# Reshaping an antibody against a DNA-binding helix-turn-helix protein

The target was a DNA-binding helix-turn-helix protein, or possibly one domain of it: MQNIVEFIKEEMSNRGMTYDLLAEKAGTTRQNLWTKLNKNTRPNFETVRKILAALDYDLVVEKKKGAADPGEKEIADFFASTDEEQVSYECVQALFSTMGYSLELKTHKNEENVKQGIDNY

The starting antibody Fv, with heavy (HC) and light (LC) chains each numbered sequentially: VH: QVQLKQSGAELMKPGASVKISCKATGYDITDHNIEWVKQRPGHGLEWIGEIDPDSGGANYNEKFKGKATLTADTSSNTAYMQLSSLTSEDSAVYYCARDPLYVQSFRLNKVLDFWGQGTSVTVSS VL: DIQLTQSPASLSASVGETVTITCRASGNIHKILAWYQQKQGKSPQLLVYNANRLNDGVPSRFSGSGSGTQYSLKINSLQPEDFGNYYCQHGDAYSITFGGGTKLELK

Structure prediction before any mutation:
């Protein structure tokens, strides 16, 4: 199971994308981006979302099939009560899983879910 | 290839009920919500409500509570909307549309990425 | 409860011109805004989501922008197939709201 930081670095390498260019697209500085990807093992959700968007990934919330209690409004209440700069991407994934959802990546090109090997079971 | 195919046009009398179908092909309807939208000439687009086809849970625009009933049949990959107690104000084109439920700015974001072709309902006088 | 005010209500333009349509929200919607095109006799089709993300298959002459309460759709170098109606839309966990629409007509 590949963590999100490793996935992002792999995507940068595959695209030949520099820290300067990614930082510009993500609305941050090169220094801040480098620190978050190399010195932080659990970057916050908003940071990860901005980086993924700069790599042309959309975040999609998919309902788990057979979930007895889908919590769309519970997710909205969670977002309203949570500072996205104070929670890790992994923590948000785990909380979505307990609410009957999974947080998935989709590219613009094919709208296919990008499997990261992160499993909420 | 994702497609939503709706049932054909309906000519109805006042006070009757009509049931519009929305069959999904190219994906499992239980994966995403289905939104329903009304369009009358000069009134633009109005959101009626949504259904989660997996759970059967529905949410309605307050304006359409008591008017519209949303259901789904997962075995046929089809969503339905029933309109009751029809009046001339219900004469419109009705659309179903898919909502993948995106996340934007740490918020849920409802977007209608695929639409049915529309079902015209005409209520005679 | 978010309201969307779309302007202009109608607009005439020639092939090859550039046009801009605006959508104002009654409160901050955090780029949770989509644009749809509806041609005569057809269903709406998604053009832009998340304020500035182009949907697959949409020509690059379309672009979206904005933040906070002010959003725009720009169409560069209009083509004959671009004439029709355009709608902005906001949707959160509670409701979906549409702008009033903009009719783009051939001059």
């Amino acid at each position: 199971m590949q963590n999100i930081v490793e996935f992002i670095k792999e995507e940068m390498s595959n695209r030949g994308m520099t820290y300067d260019l990614l930082a510009e697209k993500a609305g941050t500085t090169r220094q801040n981006l480098w620190t978050k990807l190399n010195k932080n093992t659990r970057p916050n959700f908003e940071t990860v979302r901005k980086i993924l968007a700069a790599l042309d990934y959309d975040l999609v919330v998919e309902k788990k099939k057979g979930a007895a209690d889908p919590g769309e409004k519970e997710i909205a209440d969670f977002f309203a009560s949570t500072d996205e700069e104070q929670v890790s991407y992994e923590c948000v994934q785990a909380l979505f899983s307990t609410m009957g959802y999974s947080l998935e990546l989709k590219t613009h090109k094919n709208e296919e879910n990008v499997k990261q090997g992160i499993d909420n079971y | 290839q994702v497609q939503l195919k709706q049932s054909g046009a309906e000519l109805m009398k006042p006070g009757a009920s009509v049931k519009i179908s929305c069959k999904a092909t190219g994906y499992d309807i239980t994966d995403h919500n289905i939104e329903w939208v009304k369009q009358r000439p000069g009134h633009g687009l109005e959101w009626i409500g949504e259904i989660d086809p997996d759970s059967g849970g529905a949410n309605y625009n307050e304006k359409f509570k008591g008017k519209a009933t949303l259901t789904a049949d997962t075995s046929s990959n089809t969503a339905y909307m029933q309109l009751s107690s029809l009046t001339s104000e219900d004469s419109a084109v009705y659309y179903c549309a898919r909502d993948p439920l995106y996340v934007q700015s740490f918020r849920l974001n409802k977007v209608l990425d695929f639409w049915g072709q529309g079902t015209s309902v005409t209520v005679s006088s | 409860d978010i309201q969307l005010t779309q302007s202009p209500a109608s607009l005439s333009a020639s092939v090859g011109e550039t046009v801009t349509i605006t959508c104002r929200a009654s409160g901050n919607i955090h780029k949770i805004l989509a644009w749809y095109q509806q041609k005569q006799g057809k269903s709406p089709q998604l053009l832009v989501y998340n304020a500035n993300r182009l949907n697959d298959g949409v020509p690059s002459r379309f672009s979206g922008s904005g933040s906070g309460t002010q959003y725009s759709l720009k169409i560069n170098s209009l083509q004959p197939e671009d004439f029709g109606n355009y709608y902005c839309q906001h949707g959160d966990a509670y409701s979906i709201t549409f702008g009033g629409g903009t009719k783009l007509e051939l001059k």

All structures and binding effects here were computed, not measured.

## 1. HC p.Lys110Asn and LC p.Tyr49Lys

HC Lys110 formed a salt bridge with target Glu72, while LC Tyr49, in the framework, leaned on target Asp58 and hydrogen-bonded to it. Replacing both was predicted to impair binding, so the starting design remained the incumbent. No reliable pose emerged; either substitution could have loosened the hold on these acids.

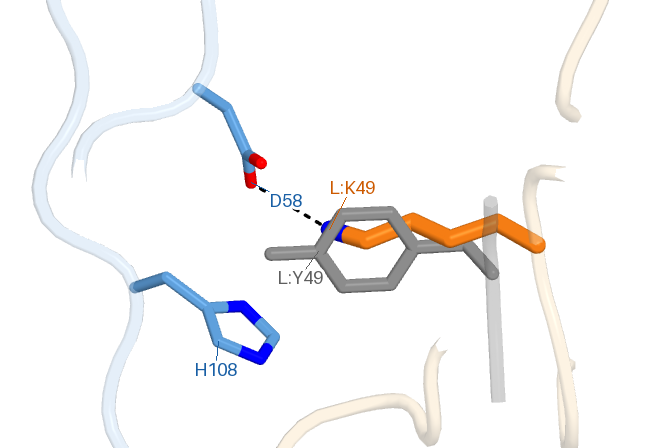
LC p.Tyr49Lys, with the old side chain gray, the new one orange, and target Asp58 and His108 blue. Only one of the repeated predictions is pictured each time, with dashes for its possible hydrogen bonds; the text goes by what most predictions agree on, which may be fewer bonds.

## 2. HC p.Thr30Asp and HC p.Leu108Tyr

HC Thr30, in CDR-H1, grazed target Lys65, and HC Leu108, in CDR-H3, nestled against target Glu72, Ile75 and Phe79. This variant was predicted to impair binding severely. The complex could not be modelled with confidence. Perhaps tyrosine was too bulky and polar for leucine's place, though the aspartate may also have contributed.

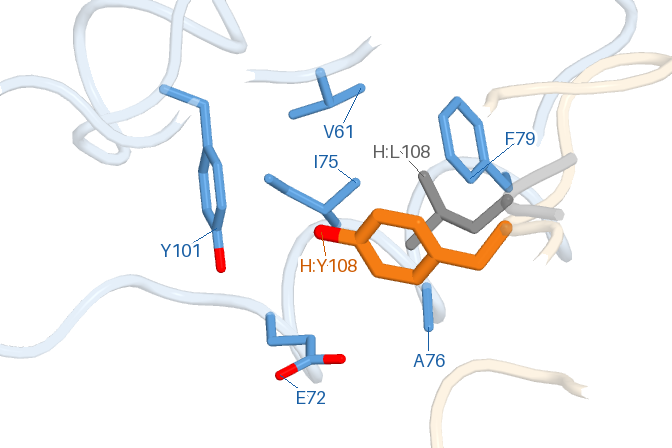
HC p.Leu108Tyr near target Glu72, Ile75 and Phe79.

## 3. HC p.Asp31Asn and LC p.Arg53Tyr

Both original residues made salt bridges: HC Asp31 with target Lys65, and LC Arg53, in CDR-L2, with target Asp58. The arginine also touched target His108. Predicted binding hardly changed, and the incumbent stayed. The asparagine brushed target Lys63, while the tyrosine lay against target Asp58 and His108, possibly offsetting the lost charge pairs.

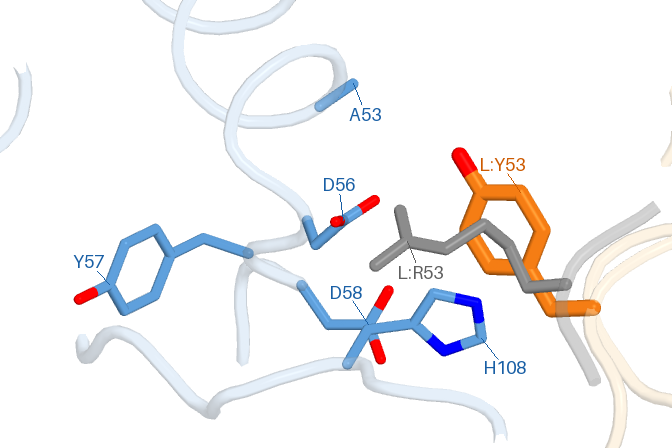
LC p.Arg53Tyr near target Asp58 and His108.

## 4. HC p.Thr30Ser and LC p.Arg53Met

Here the same arginine, paired with target Asp58, became methionine, and the threonine skimming target Lys65 lost a methyl group. Together, the substitutions were predicted to impair binding greatly. Methionine offered neither charge nor an aromatic ring, which may have mattered, but without a dependable pose the cause remained open.

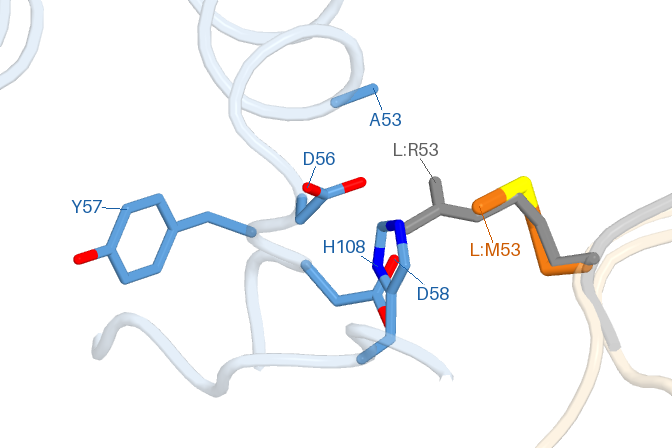
LC p.Arg53Met beside target Asp56, Asp58 and His108.

## 5. HC p.Gln104Arg and LC p.Tyr49Trp

HC Gln104, in CDR-H3, just reached target Arg49, and LC Tyr49 hydrogen-bonded to target Asp58. The pair was predicted to impair binding sharply and gave no trustworthy pose. Repulsion between arginines and loss of the tyrosine hydroxyl were both plausible causes.

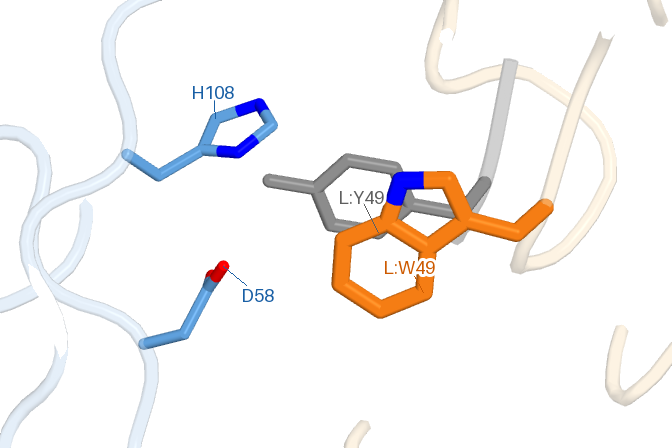
LC p.Tyr49Trp near target Asp58 and His108.

## 6. HC p.Asp52Tyr and HC p.Asp99Ala

Next came two aspartates. HC Asp52, in CDR-H2, formed a salt bridge with target Lys63; HC Asp99, in CDR-H3, had no lasting target contact. Their replacement was predicted to improve binding greatly, and this variant became the incumbent.

The antibody shifted, setting the tyrosine against target Asp69 and Pro70. HC Val103 reached target Phe96, HC Gln104 hydrogen-bonded to target Arg49, and the HC Phe106 backbone bonded to target Glu46. Meanwhile, HC Asp31 lost target Lys65, and HC Asp54 lost its bond to target Gly66. A better-seated CDR-H3 may explain the gain, but neither substitution could be credited alone.

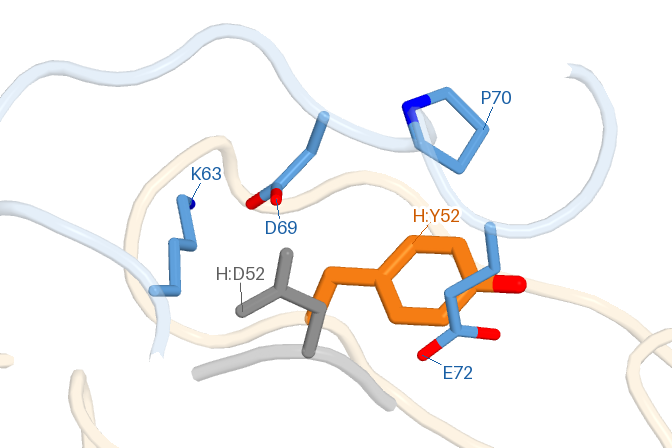
HC p.Asp52Tyr among target Lys63, Asp69, Pro70 and Glu72.

## 7. HC p.Val103Ile and HC p.Phe106Ala

In CDR-H3, HC Val103 sat against target Phe45, Phe79 and Phe96, while HC Phe106 spanned target Phe45, Phe79, Thr82, Glu84 and Val87. Changing them was predicted to impair binding badly. Isoleucine still found hydrophobic partners, but alanine fell short of target Thr82 and Val87, and HC Leu108 lost target Ala76 and Phe79. Removing the ring probably left a gap, although crowding by isoleucine could not be excluded.

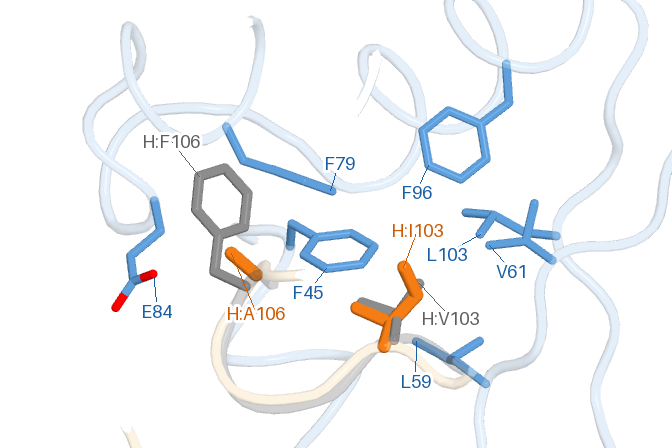
HC p.Val103Ile and HC p.Phe106Ala near target Phe45, Phe79 and Phe96.

## 8. HC p.Asp54Glu and HC p.Ser105Glu

Both residues made only glancing contacts: HC Asp54 around target Lys63 and Gly66, and HC Ser105 with target Glu46, Arg49 and Glu84. The two glutamates were predicted to improve binding and were carried forward.

HC Glu54 formed a salt bridge with target Lys63, hydrogen-bonded to the target Gly66 backbone and rested on target Ala68. HC Glu105 merely brushed target Arg49. Elsewhere, HC Tyr52 settled against target Glu72 and HC Val103 against target Leu59, although the recently gained bonds to target Arg49 and Glu46 disappeared. The longer reach at HC position 54 may have helped, but it was not tested alone.

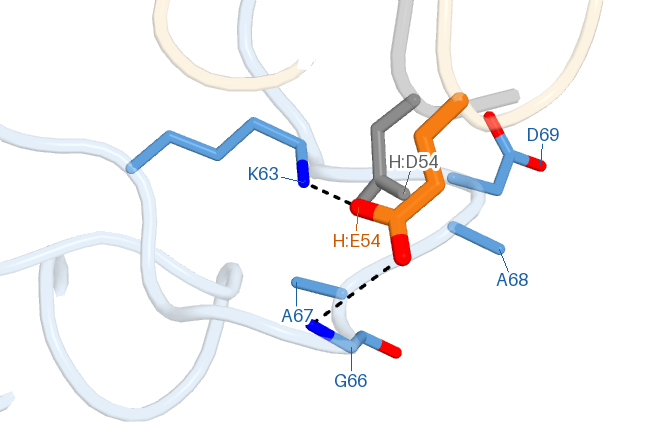
HC p.Asp54Glu beside target Lys63, Gly66 and Ala68.

## 9. HC p.Tyr52Ser and HC p.Glu54Asp

HC Tyr52 now touched and hydrogen-bonded to target Glu72, while HC Glu54 held target Lys63 and the following loop. Shortening both was predicted to impair binding. The aspartate kept the salt bridge but lost the loop contacts, and the serine only grazed target Lys63. This suggested that CDR-H2 needed reach as well as charge.

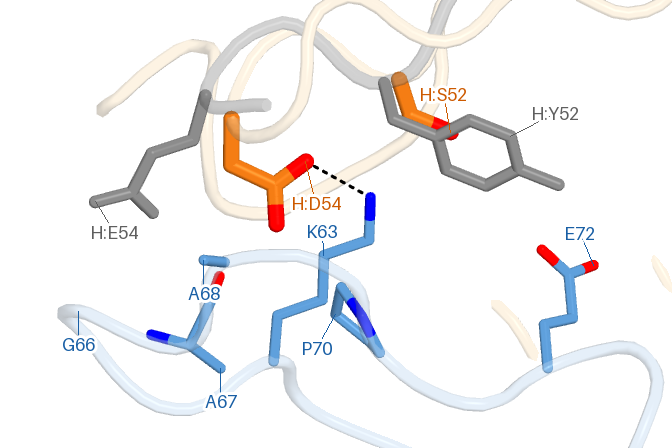
HC p.Tyr52Ser and HC p.Glu54Asp near target Lys63, Gly66 and Glu72.

## 10. HC p.Glu105Asp and HC p.Lys110His

HC Glu105 scarcely met target Arg49, whereas HC Lys110 paired with target Glu72. The substitutions left predicted binding about level and were not kept. Aspartate gained a salt bridge to that arginine, and histidine traded lysine's salt bridge for a hydrogen bond and packing. The effects may have cancelled.

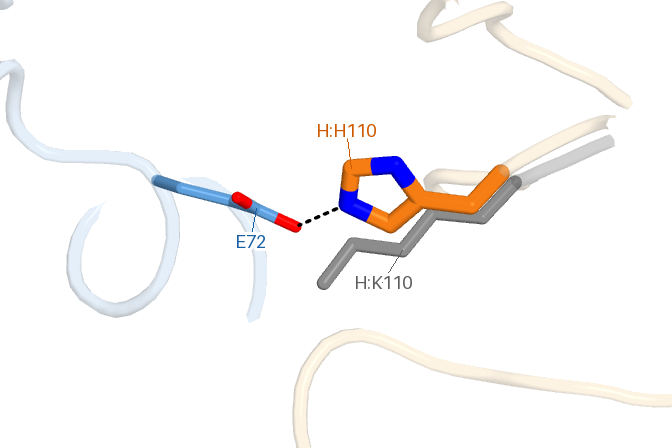
HC p.Lys110His beside target Glu72.

## 11. HC p.Glu54Met and HC p.Phe106Asp

This variant removed the charge facing target Lys63 and put one in place of the ring against target Phe45 and Phe79. It was predicted to impair binding severely. Methionine touched only target Ala67, and aspartate landed beside target Phe79 and Glu84. A lost salt bridge, reduced hydrophobic contact and repulsion between acids could all have contributed.

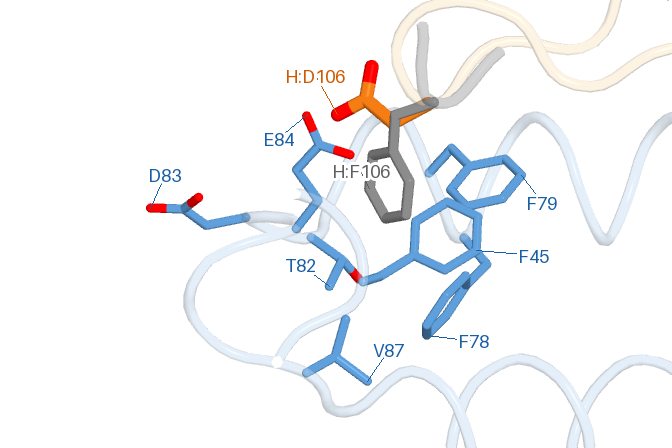
HC p.Phe106Asp among target Phe45, Phe79 and Glu84.

## 12. HC p.Glu105Ile and LC p.Arg53Tyr

HC Glu105 lightly touched target Arg49, and LC Arg53 by now formed salt bridges with both target Asp56 and Asp58. Exchanging these residues was predicted to impair binding. Isoleucine lay against target Arg49, while tyrosine hydrogen-bonded to target His108. The same tyrosine had been tolerated in variant 3, so either arginine had become more valuable or the accompanying substitution made the difference.

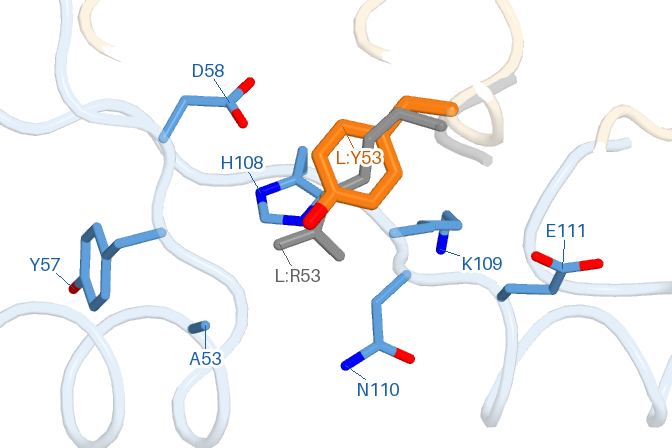
LC p.Arg53Tyr beside target Asp58 and His108.

## 13. HC p.Thr30Pro and HC p.Ser55Gly

HC Thr30 grazed target Lys63; HC Ser55, in CDR-H2, touched target Ala68 and hydrogen-bonded to its backbone. Binding was predicted to stay much the same, and the incumbent stood. Glycine preserved the bond between backbones, and proline remained peripheral. HC Glu54 lost its salt bridge to target Lys63, but HC Asn33 bonded to that lysine, perhaps compensating.

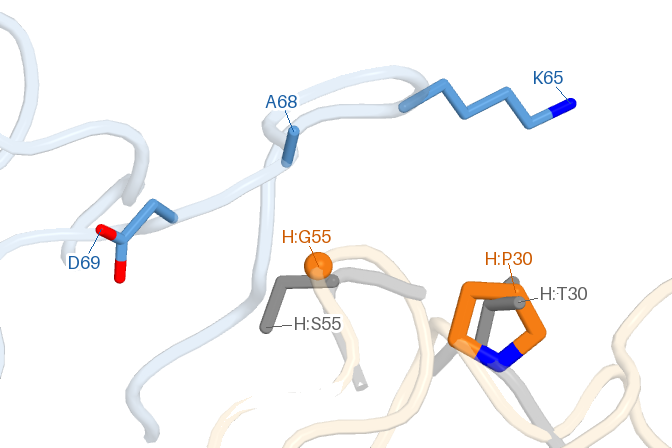
HC p.Thr30Pro and HC p.Ser55Gly near target Lys65, Ala68 and Asp69.

## 14. HC p.Pro100Gln and HC p.Arg107Gln

Within CDR-H3, HC Pro100 had no persistent target contact, and HC Arg107 skimmed target Phe79. Glutamine at both positions was predicted to improve binding, giving a new incumbent. HC Gln100 hydrogen-bonded to the target Val61 backbone, HC Gln107 remained marginal, and HC Tyr52 lost packing against target Glu72 but kept its hydrogen bond. The added bond may have secured the loop, though the substitutions were not separated.

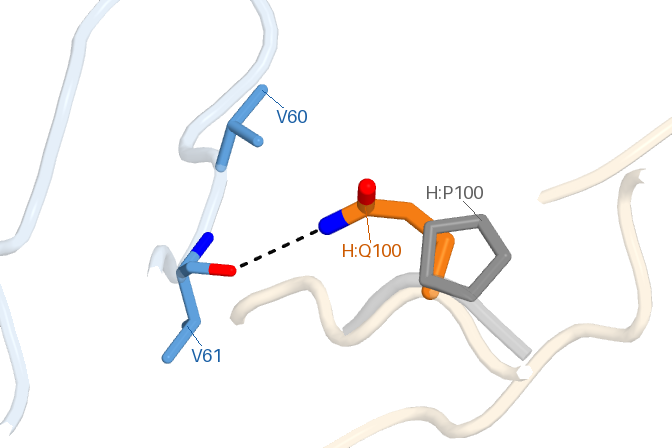
HC p.Pro100Gln beside target Val60 and Val61.

## The resulting design and its lessons

Variant 14 was the best overall, with predicted binding far better than at the start. It carried p.Asp52Tyr, p.Asp54Glu, p.Asp99Ala, p.Pro100Gln, p.Ser105Glu and p.Arg107Gln, all in HC.

Its sequence: VH: QVQLKQSGAELMKPGASVKISCKATGYDITDHNIEWVKQRPGHGLEWIGEIYPESGGANYNEKFKGKATLTADTSSNTAYMQLSSLTSEDSAVYYCARAQLYVQEFQLNKVLDFWGQGTSVTVSS VL: DIQLTQSPASLSASVGETVTITCRASGNIHKILAWYQQKQGKSPQLLVYNANRLNDGVPSRFSGSGSGTQYSLKINSLQPEDFGNYYCQHGDAYSITFGGGTKLELK

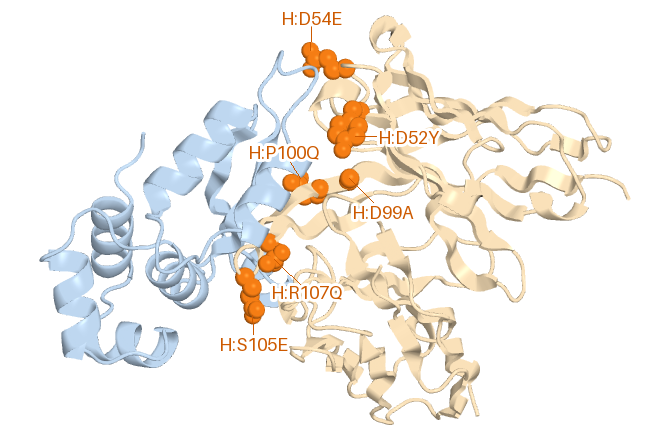
The final complex, with the target pale blue, the binder pale orange and the substituted side chains as orange spheres.

So what did this target want? Above all, the predictions favored a hydrophobic CDR-H3. HC Leu101 and Val103 paired backbone to backbone with target Val61 and Leu59, while HC Val103, Phe106 and Leu108 covered the patch formed by target Phe45, Phe79 and Phe96.

Around that core, they favored polar side chains with enough reach: HC Glu54 for target Lys63 and its adjoining loop, HC Gln100 for the target Val61 backbone, HC Tyr52 and a hydrogen-bond donor at HC position 110 for target Glu72, and LC Tyr49 and Arg53 for the acidic surface around target Asp58.

Because the substitutions came in pairs, the cautions were tentative. The predictions disfavored variants with a small or acidic residue at HC position 106, tyrosine at HC position 108, shorter side chains at both HC positions 52 and 54, methionine at LC position 53, or lysine or tryptophan in place of LC Tyr49.